Scientist: The target is a bacterial D-aminoacyl-tRNA deacylase, an enzyme that removes D-amino acids from tRNA. The site spans several strands, their loops and nearby helical residues, and the binder is a nanobody.

Target sequence: MRLVVQRVLEAGVRVDDTPVATIGTGLLVLAGFGKDDDETLPDSRRWNAMCDKLIDLRIFPDAEGRMNRSLREHGGEVLLVSQFTLYADLRRGRRPSFQTAAPPDTARNLYERLVHDIDARLPGRVSSGIFGALMHVSLINWGPVTLCLDDAELFPEASVAG

Starting nanobody: QVQLVESGGGLVQAGGTLKLSCAASGSISSAALMAWYRQAPGKQRELVASIQSRGRTIYADSVKGRFTISKDNAENTLYLRMNSLKPEDTAVYYCKALYREDGEVYAYWGQGTQVTVSS

Folding the sequences together gives this model.
Amino acid sequence: MRLVVQRVLEAGVRVDDTPVATIGTGLLVLAGFGKDDDETLPDSRRWNAMCDKLIDLRIFPDAEGRMNRSLREHGGEVLLVSQFTLYADLRRGRRPSFQTAAPPDTARNLYERLVHDIDARLPGRVSSGIFGALMHVSLINWGPVTLCLDDAELFPEASVAG
Amino acid sequence: QVQLVESGGGLVQAGGTLKLSCAASGSISSAALMAWYRQAPGKQRELVASIQSRGRTIYADSVKGRFTISKDNAENTLYLRMNSLKPEDTAVYYCKALYREDGEVYAYWGQGTQVTVSS
Repeated sequence: MRLVVQRVLEAGVRVDDTPVATIGTGLLVLAGFGKDDDETLPDSRRWNAMCDKLIDLRIFPDAEGRMNRSLREHGGEVLLVSQFTLYADLRRGRRPSFQTAAPPDTARNLYERLVHDIDARLPGRVSSGIFGALMHVSLINWGPVTLCLDDAELFPEASVAG
Repeated sequence: QVQLVESGGGLVQAGGTLKLSCAASGSISSAALMAWYRQAPGKQRELVASIQSRGRTIYADSVKGRFTISKDNAENTLYLRMNSLKPEDTAVYYCKALYREDGEVYAYWGQGTQVTVSS
């Protein structure tokens, strides 16, 4: 599982010119799943650790402008957008390969579970795109602040065990 | 292939209440998004409200606090409850639905229902 996380003043998604989701201050999260991610991943310790890390990362300014507040403490919102291209293999030629991405049905199920599990942590503060749609994503990056989270890098071996 | 039919429009006095319905021929529980749009004479069609399959809603600033979008999956119907109506709310109101089929998203529109708010 890979997350690209941007701190935003605002973000939104449109599909067929229709606004689907909009948030004020908070996080825009692009979420992708790898070919080795299956239906058991959401029951794992590393899944829960990734969800908790997203919510509790201290990347919001305190009264002195230092990054000492989490999203939870800031009271911001989350916009979760599926992004299978986070699993692009760029090692061969100029055409990206997506062989390392999860199959579409698996990715959809994991994405929908991620939306559910983040909403359980932040009730009423989570918005989502439409999986598989051509999405127009808008944002104002605040900072900028952009982070890449990879569960295999953050929680090696011990996370896989449970 | 999905047909959307709006009803419940009409003439109402300012400050009044009206409830629009949109009956769908396809299941609304499988729709990725449903929305109400409106078009006043001489203006562009604009979003009024949208609702995702998970129940999250978006409202245009001009209707926040006055209008409520909802859906009833058992009745296969989208609703718009409009309170505290103003003459500026006079428009043709359209139902829209987005459906996912085979990795593609398709948009469907109703024919519209007229709402007229008199002073």

Colleague: Numbering runs sequentially along each chain, without an antibody scheme. Every structure and outcome here comes from computational prediction rather than an assay. Each candidate is compared with the parent, the best design so far.

Scientist: What does leucine in place of Ile58 in CDR2 do?

Colleague: The modelled interaction gets much weaker. Isoleucine lies along target Pro19, Val20, Ala21 and Thr22, while leucine reaches only Pro19 and Val20. Binder Arg56 also loses its links to target Glu77 and Ser127. Isoleucine's branching may fit this strand better.

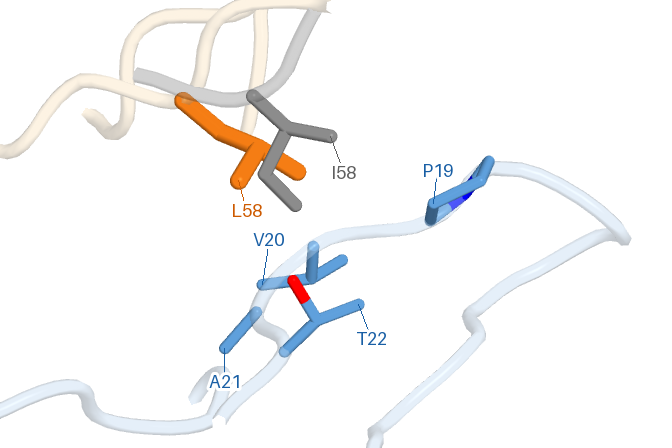
Leucine in place of Ile58 beside target Pro19 to Thr22, with the old side chain gray, the new one orange and target residues blue. Each close-up shows one of several predicted models, with close polar atoms joined by dashes; the text follows the consensus of the predictions, so the two can differ.

Scientist: What about tyrosine in place of Leu33 in CDR1, with asparagine for Lys96 and tyrosine for Gly103 in CDR3?

Colleague: This candidate is predicted to bind far worse, and it has no reliable placement. In the parent, Leu33 rests against target Thr18 and Val20, and Lys96 forms a salt bridge with target Asp16. Asparagine cannot supply that charge, but no single substitution can be blamed.

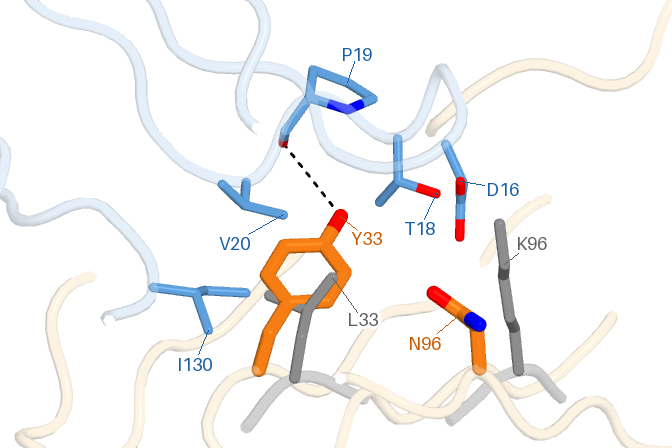
Tyrosine in place of Leu33 and asparagine in place of Lys96, near target Asp16, Thr18 and Val20.

Scientist: And lysine in place of Ala32 in CDR1, leucine for Gln52 in CDR2 and asparagine for Arg100 in CDR3?

Colleague: Predicted binding is greatly reduced. Lysine still meets target Ile130, and asparagine keeps the hydrogen bond to target Phe131's backbone. Leucine loses glutamine's hydrogen bonds to target Val20 and Ser128, though its share of the decline is unclear.

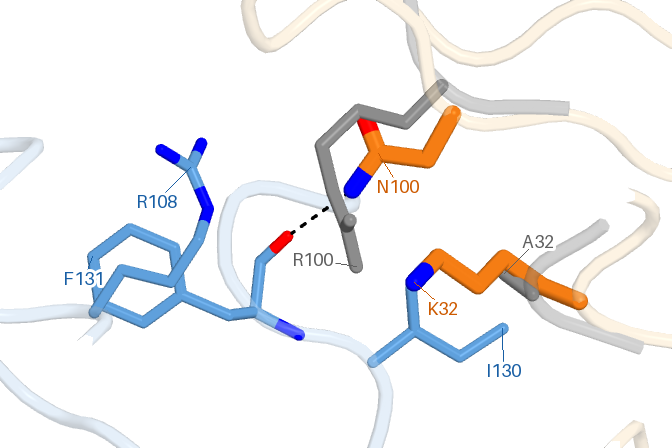
Asparagine in place of Arg100 and lysine in place of Ala32, near target Arg108, Ile130 and Phe131.

Scientist: How does histidine in place of Arg54 in CDR2 fare?

Colleague: The predicted effect is negative. Arginine leans against Val115 on a target helix, whereas histidine only grazes target Ser128. The shorter side chain probably lacks the reach.

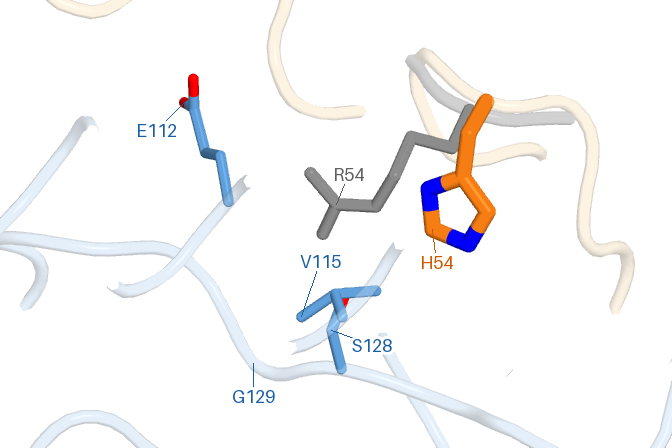
Histidine in place of Arg54, near target Val115 and Ser128.

Scientist: What about proline in place of Ala32?

Colleague: Predicted binding is improved, and this becomes the parent. Both residues contact target Ile130, so the contacts don't explain the gain. Proline restricts the backbone and might steady CDR1.

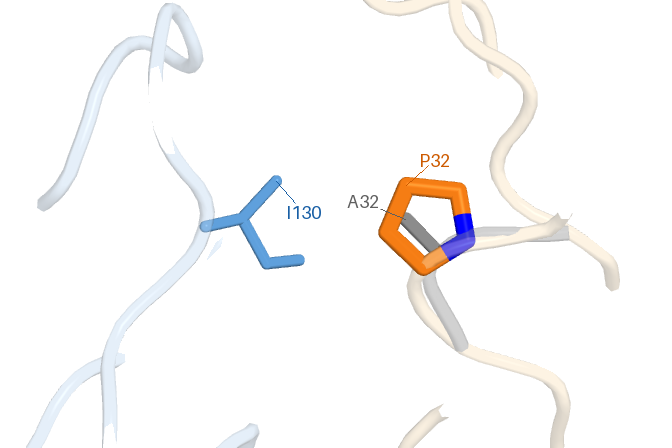
Proline in place of Ala32, beside target Ile130.

Scientist: And leucine in place of Ala107 in CDR3?

Colleague: That is expected to reduce affinity. Leucine presses against target Asp16, which alanine hardly reaches, and binder Arg56 loses its hydrogen bond to target Gly124. Crowding a carboxylate with a nonpolar group may cost more than the added contact returns.

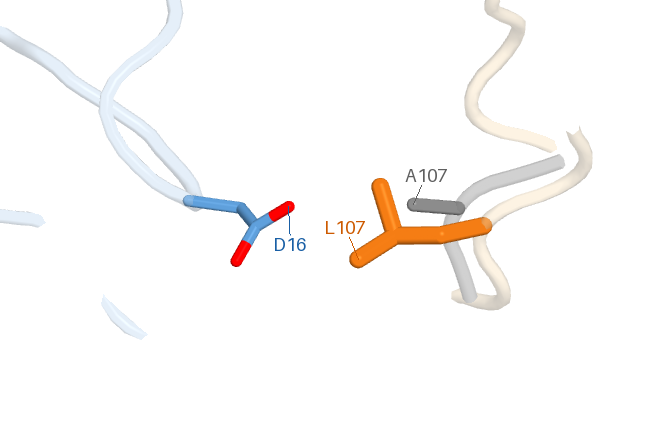
Leucine in place of Ala107, beside target Asp16.

Scientist: Take isoleucine in place of Pro32, methionine for Leu33 and tryptophan for Gln52.

Colleague: The predicted effect is strongly negative, and the binding arrangement becomes uncertain. The parent's residues meet target Ile130, Thr18, Val20 and Ser128. Bulkier replacements may not fit there, but their effects cannot be separated.

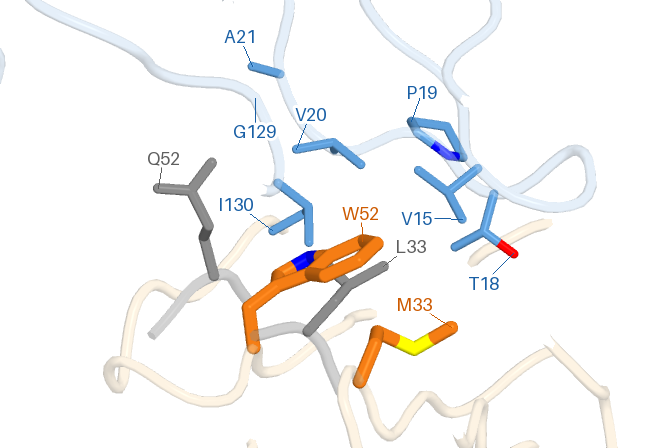
Tryptophan in place of Gln52 and methionine in place of Leu33, near target Thr18, Val20 and Ile130.

Scientist: What does phenylalanine in place of Leu33 do?

Colleague: It is predicted to bind far worse. The ring still contacts target Thr18 and Val20, but binder Ser50 and Arg56 lose hydrogen bonds to the target backbone at Pro19 and Val126, respectively. The extra bulk seems to displace CDR2.

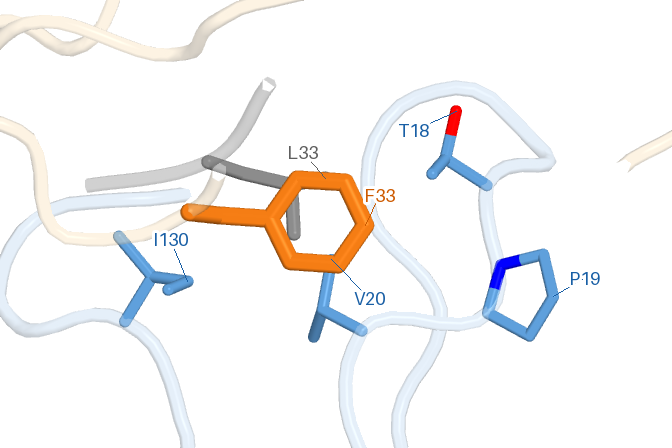
Phenylalanine in place of Leu33, near target Thr18, Pro19 and Val20.

Scientist: How about alanine in place of Pro32, phenylalanine for Ile58 and tyrosine for Arg100?

Colleague: The modelled interaction gets much weaker, with no dependable structure to inspect. The candidate gives up the favorable proline and alters the residue lying along target Pro19 to Ala21. Either could contribute, and tyrosine's own effect cannot be read here.

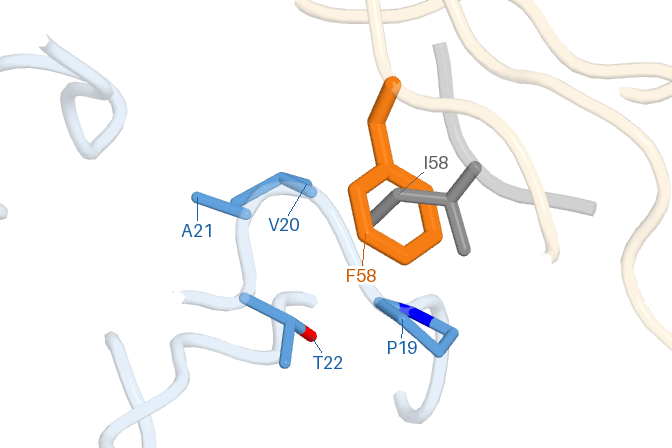
Phenylalanine in place of Ile58, beside target Pro19 to Thr22.

Scientist: And alanine in place of Pro32, with asparagine for Gln52 and lysine for Arg56 in CDR2?

Colleague: Predicted binding is reduced. Asparagine loses glutamine's hydrogen bonds to target Ser128. Lysine keeps arginine's bond to target Gly124, but not its links to Glu77, Val126 and Ser127, while binder Arg54 gains a salt bridge with target Asp119. Losing the proline might itself account for the decline.

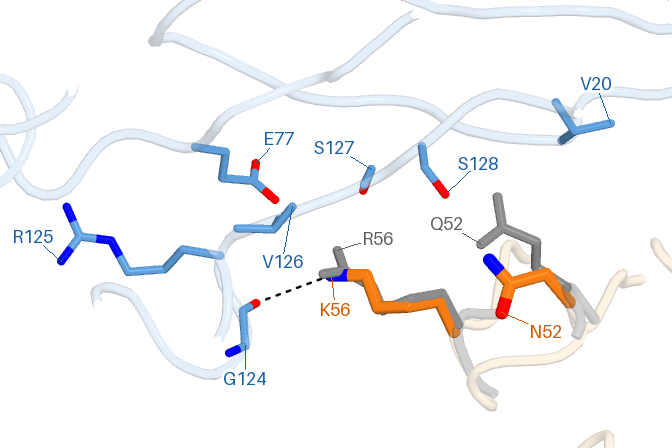
Lysine in place of Arg56 and asparagine in place of Gln52, near target Glu77 and Gly124 to Ser128.

Scientist: What about phenylalanine in place of Leu98 in CDR3?

Colleague: The modelled interaction gets stronger, so Phe98 joins Pro32 in the parent. Leucine contacts only target Val15, while the ring covers Asp16 and Thr18 too. Binder Leu33 also gains contact with target Ile130. The broad, flat side chain probably fills this space better.

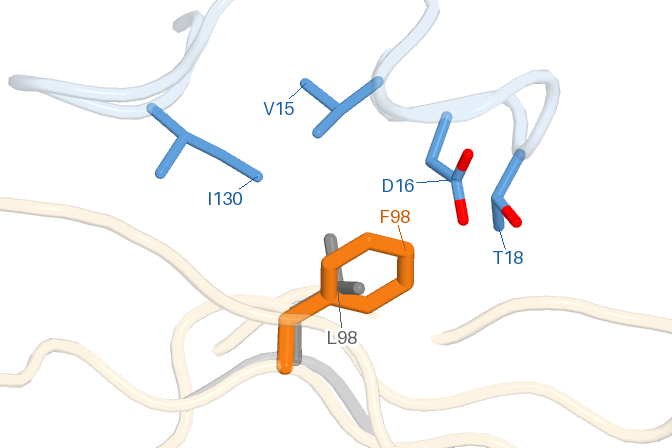
Phenylalanine in place of Leu98, near target Val15, Asp16 and Thr18.

Scientist: And phenylalanine in place of Arg56?

Colleague: That substitution is expected to reduce affinity. Arginine makes a salt bridge with target Glu77 and hydrogen bonds to target Gly124 and Ser127. The ring merely skims target Val126 to Ser128, suggesting that this polar patch prefers a flexible hydrogen-bond donor.

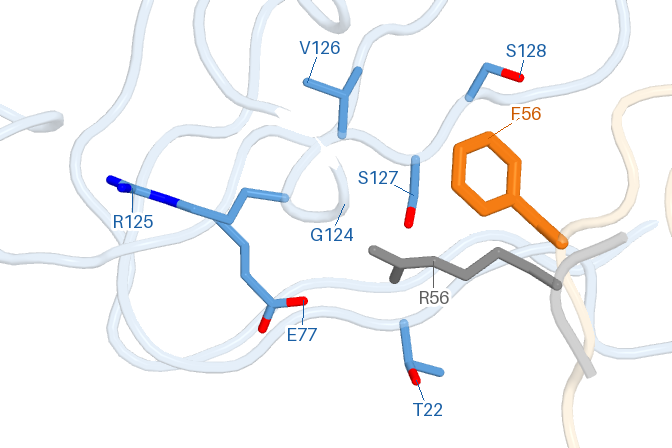
Phenylalanine in place of Arg56, near target Glu77 and Gly124 to Ser128.

Scientist: Consider aspartate in place of both Ser50 in CDR2 and Phe98, with asparagine for Arg100.

Colleague: Predicted binding is sharply reduced, and the nanobody cannot be placed with confidence. In the parent, Ser50 bonds to target Pro19's backbone and Phe98 lies against target Asp16. A carboxylate might spoil the former and repel the latter, though neither effect is isolated.

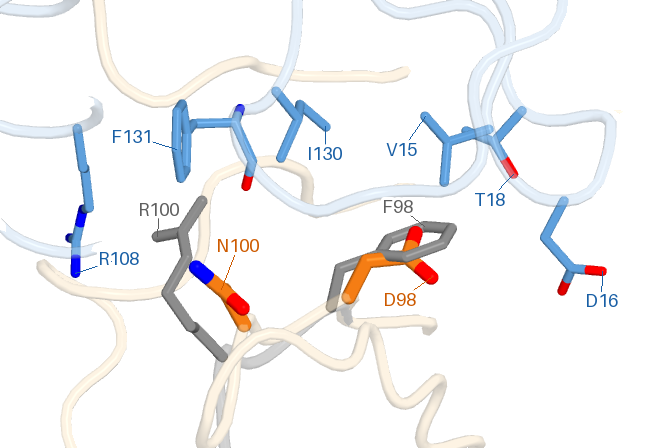
Asparagine in place of Arg100 and aspartate in place of Phe98, laid onto the parent's pose near target Asp16, Arg108 and Phe131.

Scientist: What of glutamine in place of Ala35 in CDR1, leucine for Ile58 and tyrosine for Phe98?

Colleague: This candidate is predicted to bind much worse. Glutamine, like alanine, scarcely meets the target, and leucine trades target Pro19 for Thr22. Tyrosine hydrogen-bonds to target Asp16, but binder Ser50 and Lys96 lose their bonds to the target backbone. Leucine is a plausible contributor, given its effect alone.

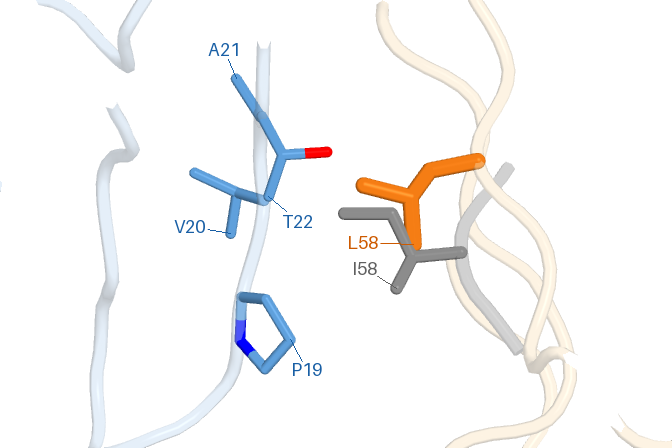
Leucine in place of Ile58, beside target Pro19 to Thr22.

Scientist: How does phenylalanine in place of Leu33 fare with Phe98 present?

Colleague: The predicted effect is again strongly negative. The ring keeps target Thr18 and Val20 but loses Ile130. Binder Ser50 and Lys96 lose their hydrogen bonds to the target backbone, so crowding remains a likely explanation.

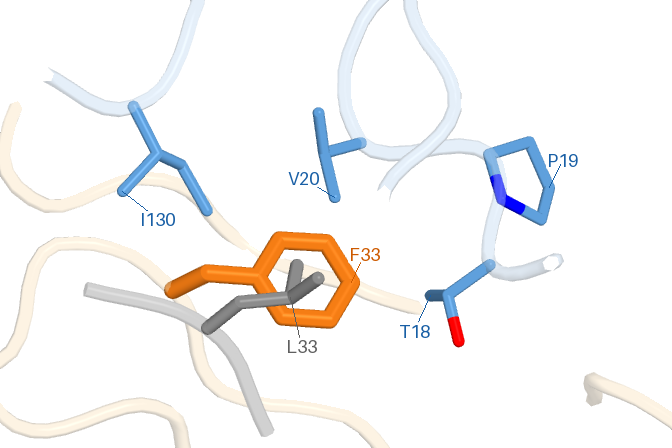
Phenylalanine in place of Leu33, near target Thr18, Val20 and Ile130.

Scientist: And leucine in place of both Arg56 and Arg100, with tyrosine for Phe98?

Colleague: The modelled interaction gets far weaker. Leu56 contacts target Ala21 and Ser127 without arginine's polar bonds, and Leu100 loses the bond to target Phe131. Tyr98 gains hydrogen bonds to target Val15, Asp16 and Thr18, while binder Lys96 loses its own to Asp16 and Thr18. The hydroxyl may compete with lysine, although the leucines could matter as much.

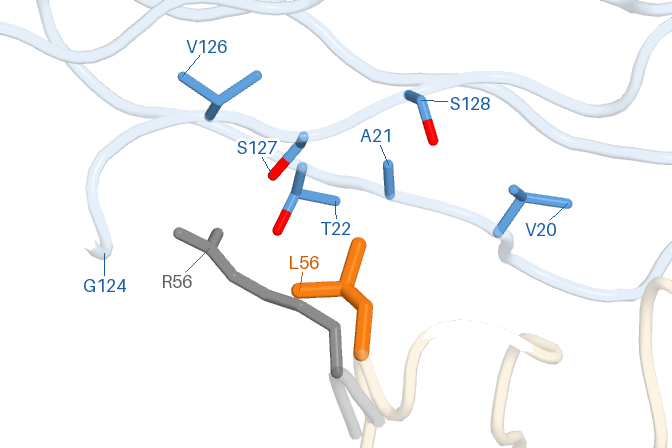
Leucine in place of Arg56, near target Ala21, Gly124 and Ser127.

Scientist: What does lysine in place of Arg56 do alone?

Colleague: Predicted binding is essentially unchanged, and the parent keeps arginine. Lysine gives up target Glu77 and Ser127 but bonds to the target backbone at Gly124 and Val126. The salt bridge therefore appears dispensable when a long, positive side chain still reaches that backbone.

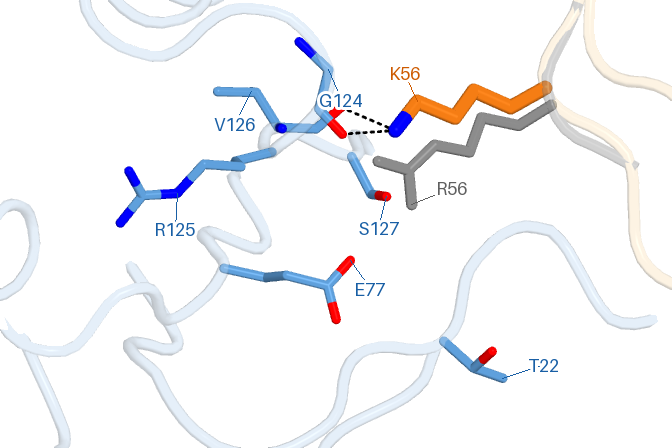
Lysine in place of Arg56, near target Glu77, Gly124 and Val126.

Scientist: How about asparagine in place of Gln52, with tyrosine for Arg100 and lysine for Glu104 in CDR3?

Colleague: Together they are expected to enhance affinity, and all are carried forward. Tyrosine keeps the hydrogen bond to target Phe131's backbone and rests against Phe131 and Arg108, plausibly relieving repulsion between the arginines. Asn52 loses glutamine's bond to target Val20, while Lys104 brushes target Gly132, where glutamate has no stable contact. Binder Tyr37 gains a hydrogen bond to target Asp17's backbone. No substitution can take the credit alone.

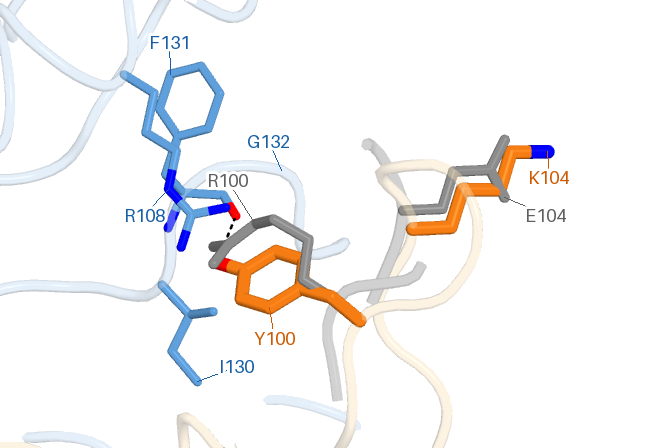
Tyrosine in place of Arg100 and lysine in place of Glu104, near target Arg108, Phe131 and Gly132.

Scientist: Which design is best overall?

Colleague: That candidate, carrying Pro32, Asn52, Phe98, Tyr100 and Lys104. It is predicted to bind far better than the starting nanobody, with a confidently modelled interface.

Final sequence: QVQLVESGGGLVQAGGTLKLSCAASGSISSAPLMAWYRQAPGKQRELVASINSRGRTIYADSVKGRFTISKDNAENTLYLRMNSLKPEDTAVYYCKAFYYEDGKVYAYWGQGTQVTVSS

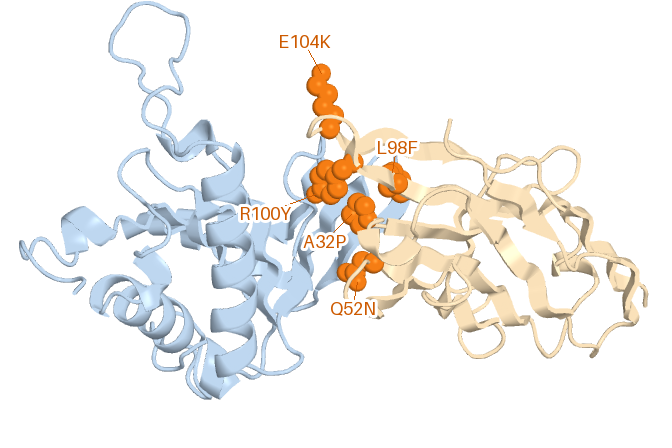
The whole final complex, with the target pale blue, the binder pale orange and side chains that differ from the start as orange spheres.

Scientist: So what does this target want from a binder?

Colleague: The predictions favor a close fit along target Val15 to Ala21. Binder Leu33, Ile58 and Phe98 supply nonpolar surface, as does framework Leu47, while Tyr37, Ser50 and Lys96 supply hydrogen bonds and Lys96 pairs with target Asp16. They also favor proline at binder position 32 beside target Ile130, and arginine or lysine at 56 to reach the backbone around target Val126. Tyrosine at 100, against target Arg108 and Phe131, is supported only in combination with binder Asn52 and Lys104.

On the binder, they argue against phenylalanine at 33 or 56, leucine at 58 or 107, and histidine at 54. Added bulk appears useful where it widens contact while leaving the hydrogen bonds of Ser50 and Lys96 intact.